Student: The target is bS6, a protein of the small ribosomal subunit, from Chloroflexota. Its sequence is: MANSDLREYELVFIVQPEMDEQGVAAINDRVGQIVNAQSGSITTTEMWGRRALAYPIGKFFEGQYVLHRFQMLPEAAGEIDRLLRFNENVIRYLLIRTDE

The starting nanobody is: QVQLVETGGGSVQAGDSLTLSCAASERTVRNYVMGWYRQVPGKEREPVAALWPGLGTTNYADSVEGRFTISRDNAKNTMYLRMSSLKPEDTAVYYCAASRYLPGPSGYTYWGQGTQVTVSS

Predicted starting complex, target first:
């Protein structure tokens, strides 16, 4: 039987344009830890680098985009939200469930 | 091709409220940042409000924060801008816009035709 509680997600987070590679890697590691602790796994990580924002946010017209695709239990979405909301270098993040 | 159609513009008095609607031809709520821009003749188009997919995070221009509210109805593929406490300086053509939240080779912004809002003192 498949684990019917796992869901597929796409997470995009956008960090301020001056953040260094070490800072971005630290966020990636924390996301991975949360996903793995919730019986999930990261299937894709894409580092897109500095890109124009789809819409300006405050003074920012650009940001550094990181994309993760993964499976996890839906109950963990709040933990991802809290991680990224508390990081002052994260301009925006979008957690999208993709199997619906 | 995403098509956007604005409705709800008009002439009102300062202090009045007005709600703009933006109907989308297809499912934009999952893949797009939906937003409103406005333009006064002779000036550049400026951002007003945006609604991001996922958790539905919003952002507003400083000049409208606290007075304008962006929202959406996912079942109707329609986004709204509720404008309260309107001021004469809010007079502009308002444009609905949709951009993919994931940048790519074709990071195109789709625009509506615009709707005039006129606020008299």
């Amino acid at each position: 039987m498949a684990n019917s509680d796992l869901r597929e997600y796409e997470l995009v987070f956008i960090v301020q344009p001056e953040m260094d590679e070490q800072g971005v890697a630290a966020i990636n590691d924390r996301v991975g830890q949360i996903v793995n602790a919730q019986s999930g796994s990261i299937t894709t990580t894409e580092m897109w680098g500095r890109r124009a924002l789809a819409y300006p946010i405050g003074k920012f017209f650009e940001g550094q985009y990181v994309l993760h695709r993964f499976q996890m239990l839906p109950e963990a979405a709040g933990e991802i939200d809290r991680l990224l909301r508390f990081n002052e270098n994260v301009i925006r993040y979008l957690l999208i469930r993709t199997d619906e | 091709q995403v098509q956007l159609v604005e409705t709800g513009g008009g002439s009102v008095q300062a202090g009045d409220s007005l709600t703009l609607s933006c109907a989308a031809s297809e499912r934009t709520v999952r893949n797009y940042v939906m937003g409103w821009y406005r333009q006064v003749p002779g000036k550049e188009r400026e951002p007003v409000a945006a609604l991001w997919p996922g958790l539905g995070t919003t952002n507003y221009a400083d000049s409208v924060e606290g007075r304008f509210t962006i929202s959406r109805d996912n079942a109707k593929n329609t986004m709204y801008l509720r404008m309260s406490s309107l001021k004469p300086e809010d007079t502009a053509v308002y444009y609905c816009a949709a951009s993919r939240y994931l940048p790519g080779p074709s990071g195109y912004t789709y625009w509506g035709q615009g709707t005039q809002v006129t606020v008299s003192s």

Where does it sit?

Tutor: On a sheet bearing target E10, V12, Y65, R92 and L94, and a neighboring loop bearing A54 and Y55. Numbering is sequential along each chain, with no antibody scheme. All structures and outcomes here are computed predictions, untested by experiment.

Student: Does the first step, L102->I in CDR3, hurt or help binding?

Tutor: It probably hurts, by prediction. L102 rests on target V12, while the isoleucine variant cannot be placed reliably. Branching nearer the backbone may fit less well.

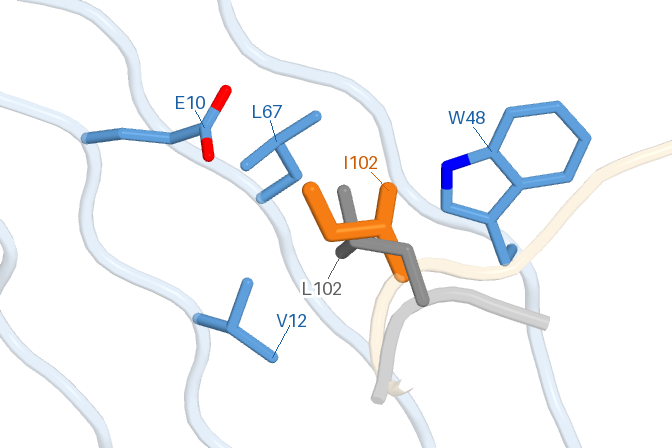
L102->I near target V12 and W48, with the old side chain gray, the new one orange and target residues blue. Only one of the repeated predictions is pictured each time, with dashes for its possible hydrogen bonds; some don't hold up in repeat predictions, and the text doesn't count them.

Student: With A50->L and Y101->W, is binding increased, decreased or unchanged?

Tutor: Decreased, as modelled. A50 in CDR2 lies against target Y55, and Y101 in CDR3 hydrogen-bonds to target E10 while touching V12 and L94. The new pose is uncertain; either larger side chain might crowd its site.

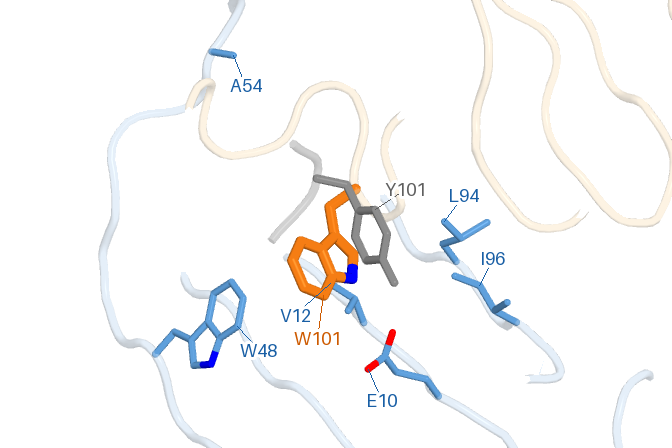
Y101->W near target E10, V12 and L94.

Student: Would binding suffer with R100->Y and Y101->R?

Tutor: Yes, it is predicted to. R100 only grazes target A54, so losing Y101's ring and hydroxyl seems the likelier cause, but no dependable pose separates the two substitutions.

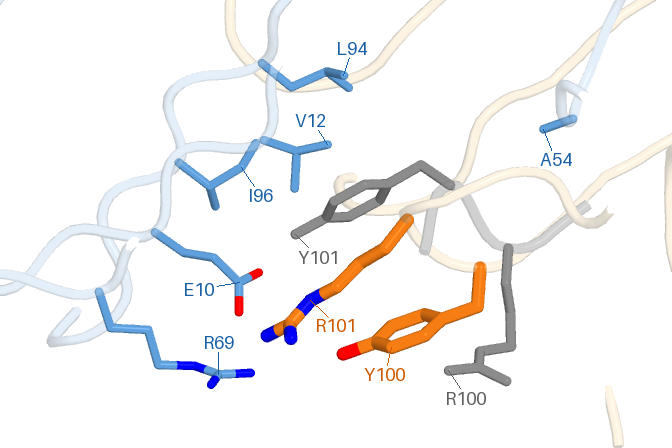
R100->Y and Y101->R overlaid near target E10, V12 and A54.

Student: Does L102->Y hurt or help?

Tutor: It hurts predicted binding and leaves the placement unclear. A bulky ring may not suit leucine's spot beside target V12.

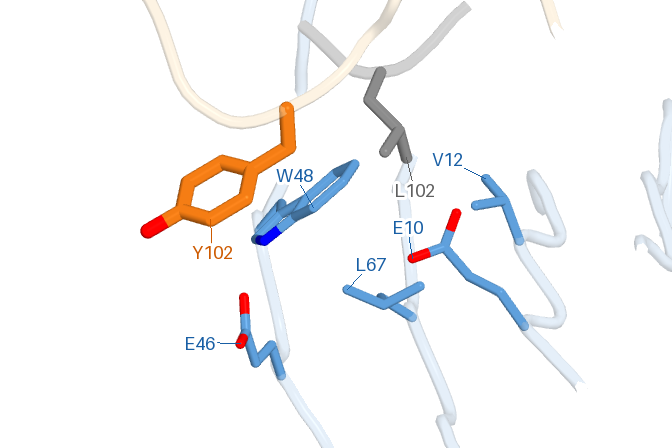
L102->Y near target V12, W48 and L67.

Student: How would you classify R30->D with Y101->H?

Tutor: Predicted binding decreases. R30 in CDR1 brushes target I96, R97 and T98, and aspartate reverses its charge. Histidine may fall short of tyrosine's reach to target E10, though the new contacts are unresolved.

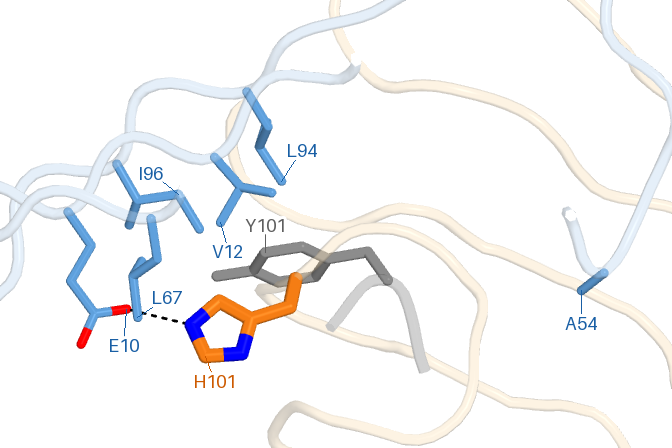
Y101->H near target E10, V12 and L94.

Student: Would binding suffer with W52->F?

Tutor: Yes, in the prediction. W52 in CDR2 spreads across target I14, Y55, I57, R92 and L94. The variant has no trustworthy pose, perhaps because a smaller ring cannot cover that patch.

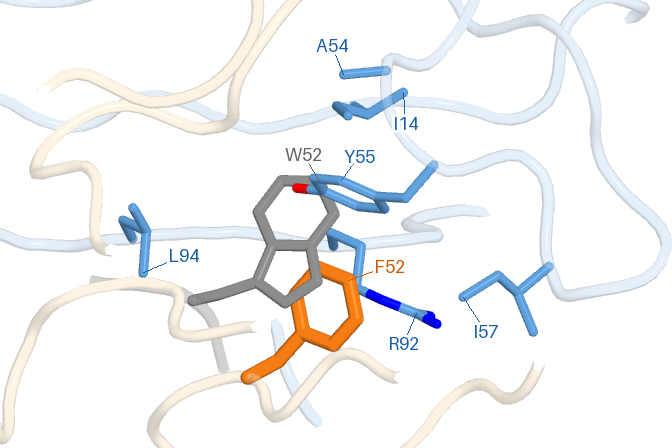
W52->F near target I14, I57, R92 and L94.

Student: Do R30->S, T57->R, L102->G and P103->G together hurt or help?

Tutor: They help predicted binding, and this becomes the working design. G102 trades leucine's contact with target V12 for a backbone hydrogen bond to Y65. G103 gives up proline's packing against target R51 and Y65, and S30 makes no lasting contact. R57, like the threonine, leans on target R92, despite their shared charge. The glycines may let CDR3 settle differently, but no single substitution can take credit.

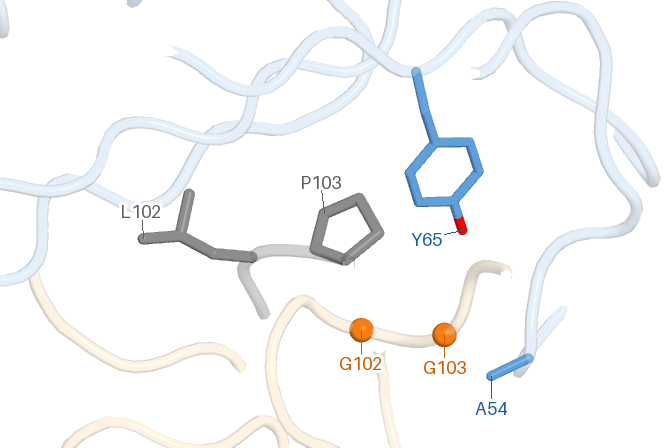
L102->G and P103->G overlaid near target A54 and Y65.

Student: Does Y101->A increase binding, decrease it or leave it unchanged?

Tutor: It greatly decreases modelled binding. In the working design, Y101 hydrogen-bonds to target E10 and nestles against V12, W48 and I96. Alanine lacks both ring and hydroxyl, which plausibly explains why no clear pose emerges.

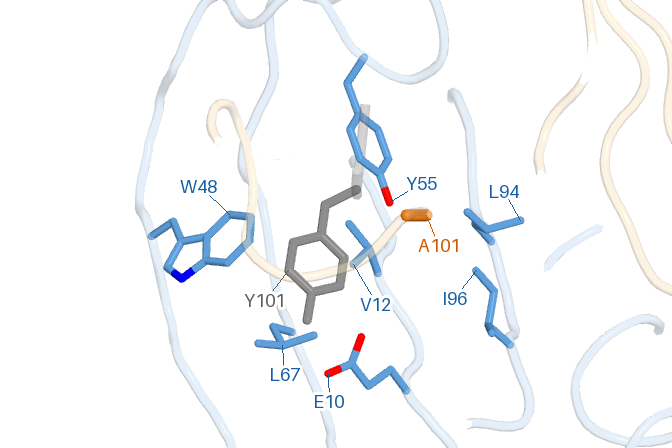
Y101->A near target E10, V12, W48 and I96.

Student: Would binding suffer with V33->N and Y101->F?

Tutor: Yes, severely, by prediction. V33 in CDR1 meets target Y55 and L94, where polar asparagine may be unwelcome, and phenylalanine lacks the hydroxyl for target E10. With the placement uncertain, either could be responsible.

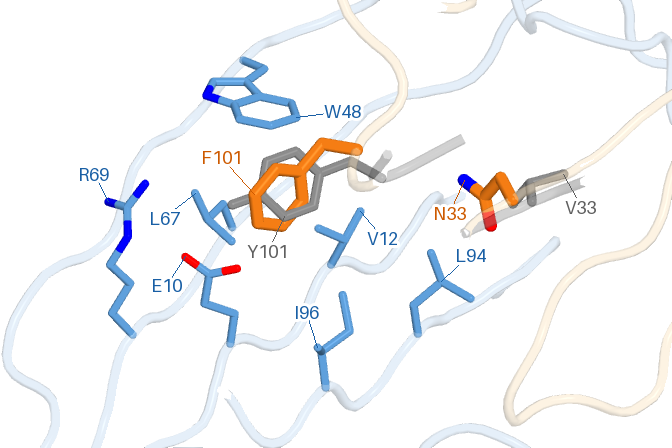
V33->N and Y101->F overlaid near target E10, V12 and L94.

Student: Do S30->R and R100->E hurt or help?

Tutor: They help, as modelled, and both join the working design. Where serine was idle, the restored R30 lies against target I96 and forms a salt bridge with the target's E100. The binder's own position 100 gives up a salt bridge to target E10 and keeps no steady contact, so its contacts do not explain the gain. Elsewhere, binder R57 gains a hydrogen bond to target Y93, and binder Y101's backbone gains one to target Y65.

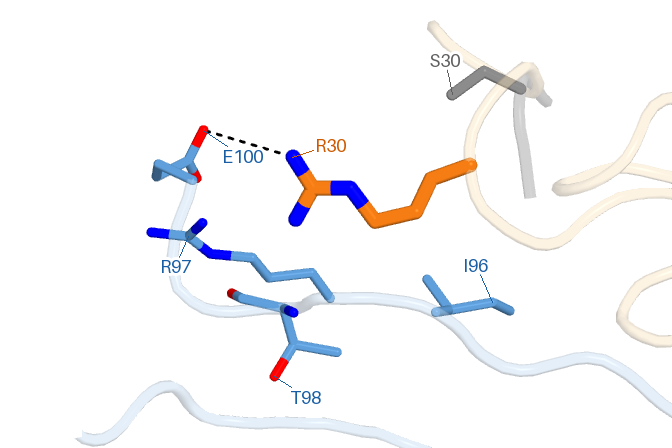
S30->R overlaid near target I96, R97 and E100.

Student: How would you classify A50->L, L55->K, S106->Q and Y108->G?

Tutor: As a large decrease in predicted binding. Binder A50 and Y108 sit against target Y55 and A54 respectively, while binder L55 and S106 only skim the surface. Crowding at 50 or the missing ring at 108 could matter, but the new arrangement is unresolved.

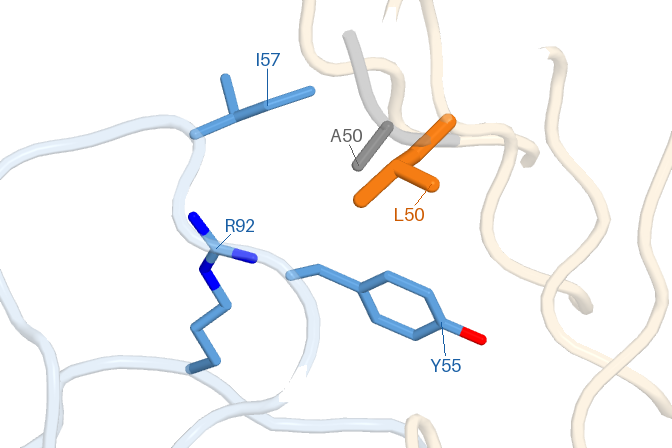
A50->L near target Y55, I57 and R92.

Student: Would binding suffer with R57->T, G102->L, G103->V and Y108->L?

Tutor: Yes, it is expected to suffer badly. Both glycines make backbone hydrogen bonds to target Y65, and G102 also pairs with target A54's backbone. The variant has no reliable pose. Its side chains might disturb that fit, though it also removes R57, which meets target Y93, and Y108, which meets target A54.

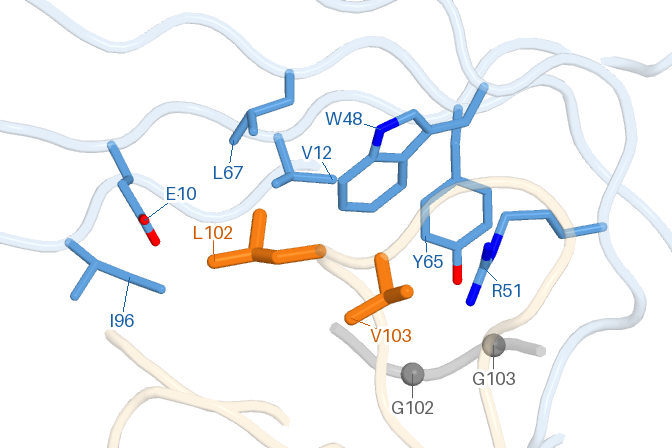
G102->L and G103->V overlaid near target W48, R51 and Y65.

Student: Does G103->L alone hurt or help?

Tutor: It helps predicted binding greatly and enters the working design. Glycine offers only a backbone hydrogen bond to target Y65; leucine presses against both R51 and Y65, probably burying more nonpolar surface. Binder W36 gains a backbone hydrogen bond to target Y55, and binder L55 reaches target R85. The gain comes despite losing R30's salt bridge and R57's contacts with target Y93.

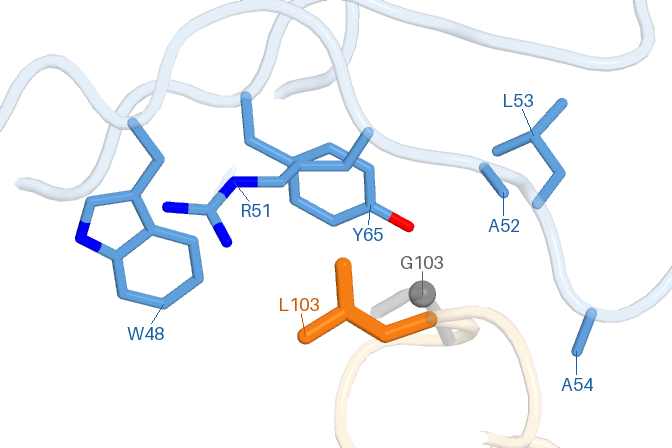
G103->L near target W48, R51 and Y65.

Student: With P53->S and Y101->K, does binding rise, fall or hold?

Tutor: Modelled binding falls sharply. P53 in CDR2 touches target L94. Lysine could in principle pair with target E10, but it has no ring to lay on V12 and W48. Without a credible pose, the cause stays open.

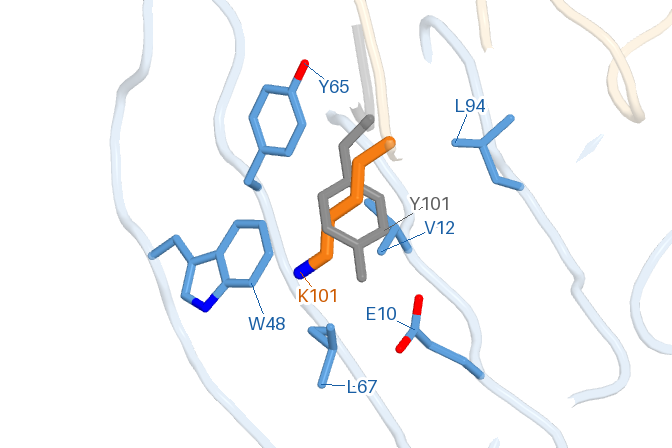
Y101->K overlaid near target E10, V12 and W48.

Student: Would binding suffer with G35->T, L55->I, Y101->F and L103->F?

Tutor: Yes, heavily, in the prediction. F101 still touches target V12 and W48 but loses the hydrogen bond to E10. F103 keeps target R51 and Y65 and adds W48, I55 loosens from target R85, and T35, like glycine, hardly meets target Y55. The missing hydroxyl is a suspect, but binder V33 and W36 also lose their hold on target Y55.

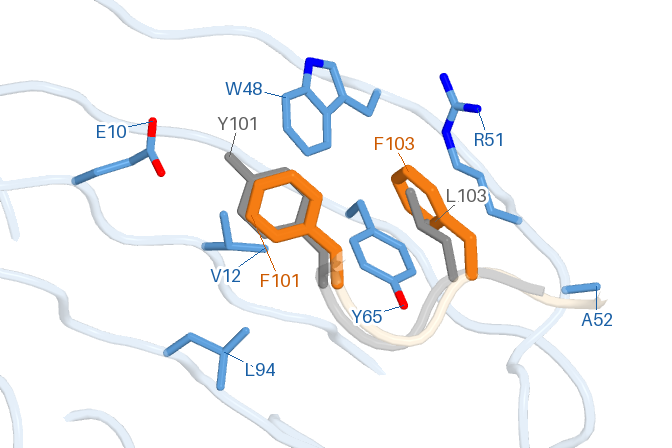
Y101->F and L103->F near target E10, W48, R51 and Y65.

Student: Do W52->Q and L103->I hurt or help?

Tutor: They hurt predicted binding greatly. Q52 hydrogen-bonds to target R92 but abandons I14, I57 and L94, while I103 exchanges target R51 for W48. A new polar bond apparently cannot repay the lost packing.

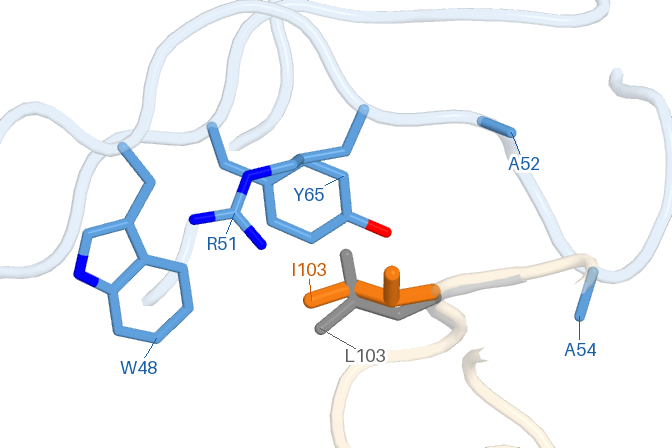
L103->I near target W48, R51 and Y65.

Student: How would you classify Y101->L?

Tutor: Computed binding decreases. Leucine keeps target V12, W48 and the backbone bond to Y65, and adds L94, but loses E10. This suggests that hydrophobic contact does only part of tyrosine's job.

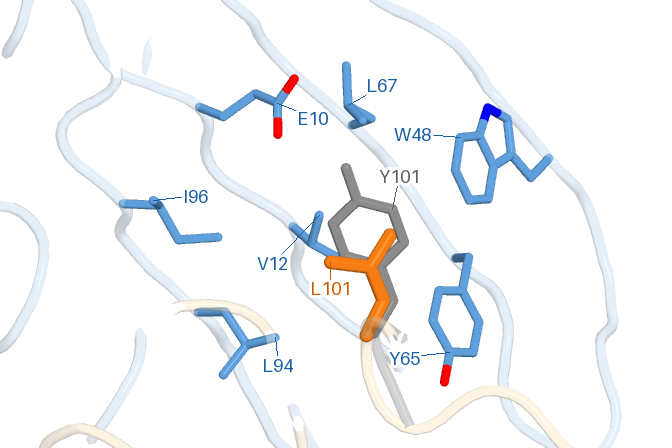
Y101->L near target E10, V12, W48 and L94.

Student: Would binding suffer with Y101->E?

Tutor: Yes, the predicted loss is large. The pose is uncertain, but glutamate would presumably repel target E10, tyrosine's hydrogen-bond partner, and sit poorly against V12 and W48.

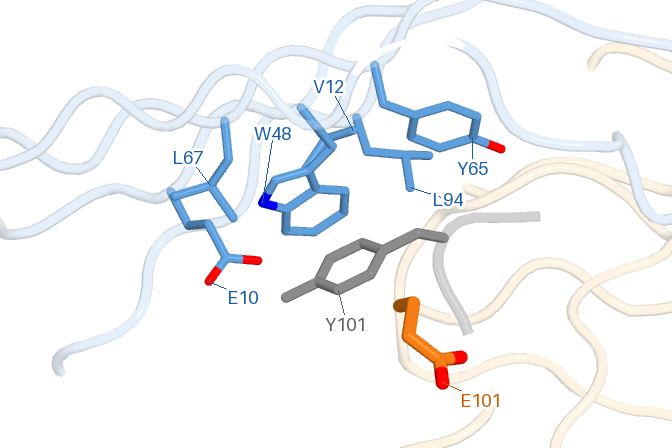
Y101->E overlaid near target E10, V12 and W48.

Student: Do G35->Y, L55->M, L103->R and G104->L hurt or help?

Tutor: They hurt a great deal, as modelled. Y35 and L104 add packing around target A54, but binder V33, W36 and Y37 lose contacts with target Y55. M55 shifts from target R85 to D81, and R103 leaves target R51, possibly through charge repulsion. The added bulk may displace better contacts than it makes.

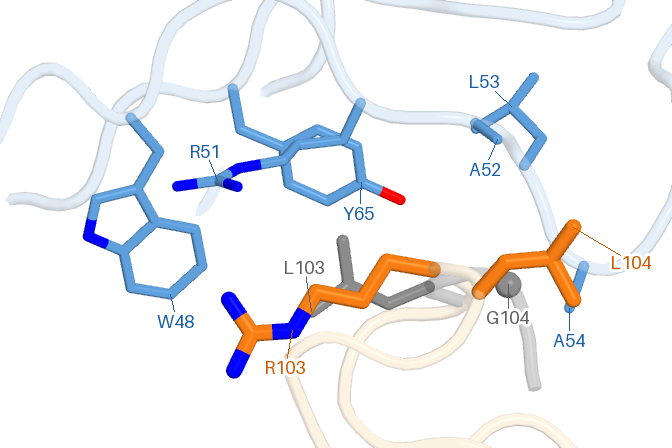
L103->R and G104->L near target R51, A52, A54 and Y65.

Student: Which design comes out best overall?

Tutor: The working design from the G103->L step, predicted to bind far better than the start. Relative to the start it carries T57->R, R100->E, L102->G and P103->L. Its sequence is: QVQLVETGGGSVQAGDSLTLSCAASERTVRNYVMGWYRQVPGKEREPVAALWPGLGRTNYADSVEGRFTISRDNAKNTMYLRMSSLKPEDTAVYYCAASEYGLGPSGYTYWGQGTQVTVSS

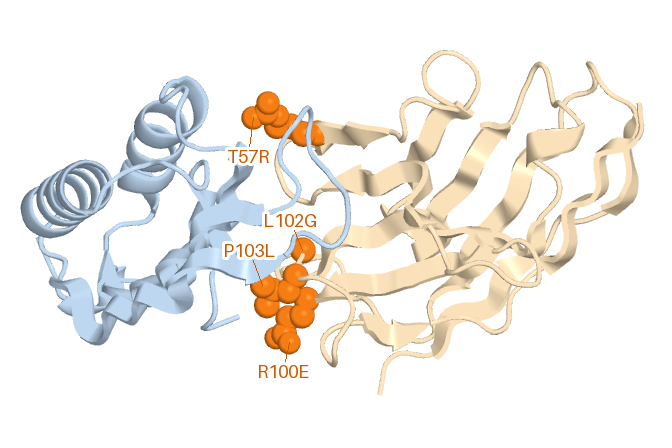
The whole final complex, with the target pale blue, the binder pale orange and side chains that differ from the start as orange spheres.

Student: What does this target want from a binder?

Tutor: The predictions favor tyrosine at binder 101, with a ring for target V12 and W48 and a hydroxyl for E10, and tryptophan at binder 52, spanning target I14, I57, R92 and L94. They favor leucine at 103 against target R51 and Y65, flanked by glycines whose backbones pair with target A54 and A52, although neither glycine's contribution is isolated.

They also favor keeping target Y55 cradled by binder V33, W36, Y37, P47 and a small A50. Binder R30 and R57 add contacts with target I96 and R92, with support only from combined steps. By these predictions, avoid replacing binder Y101 or shrinking W52, and be wary of extra bulk at 35, 50, 102 and 104 or positive charge at 103.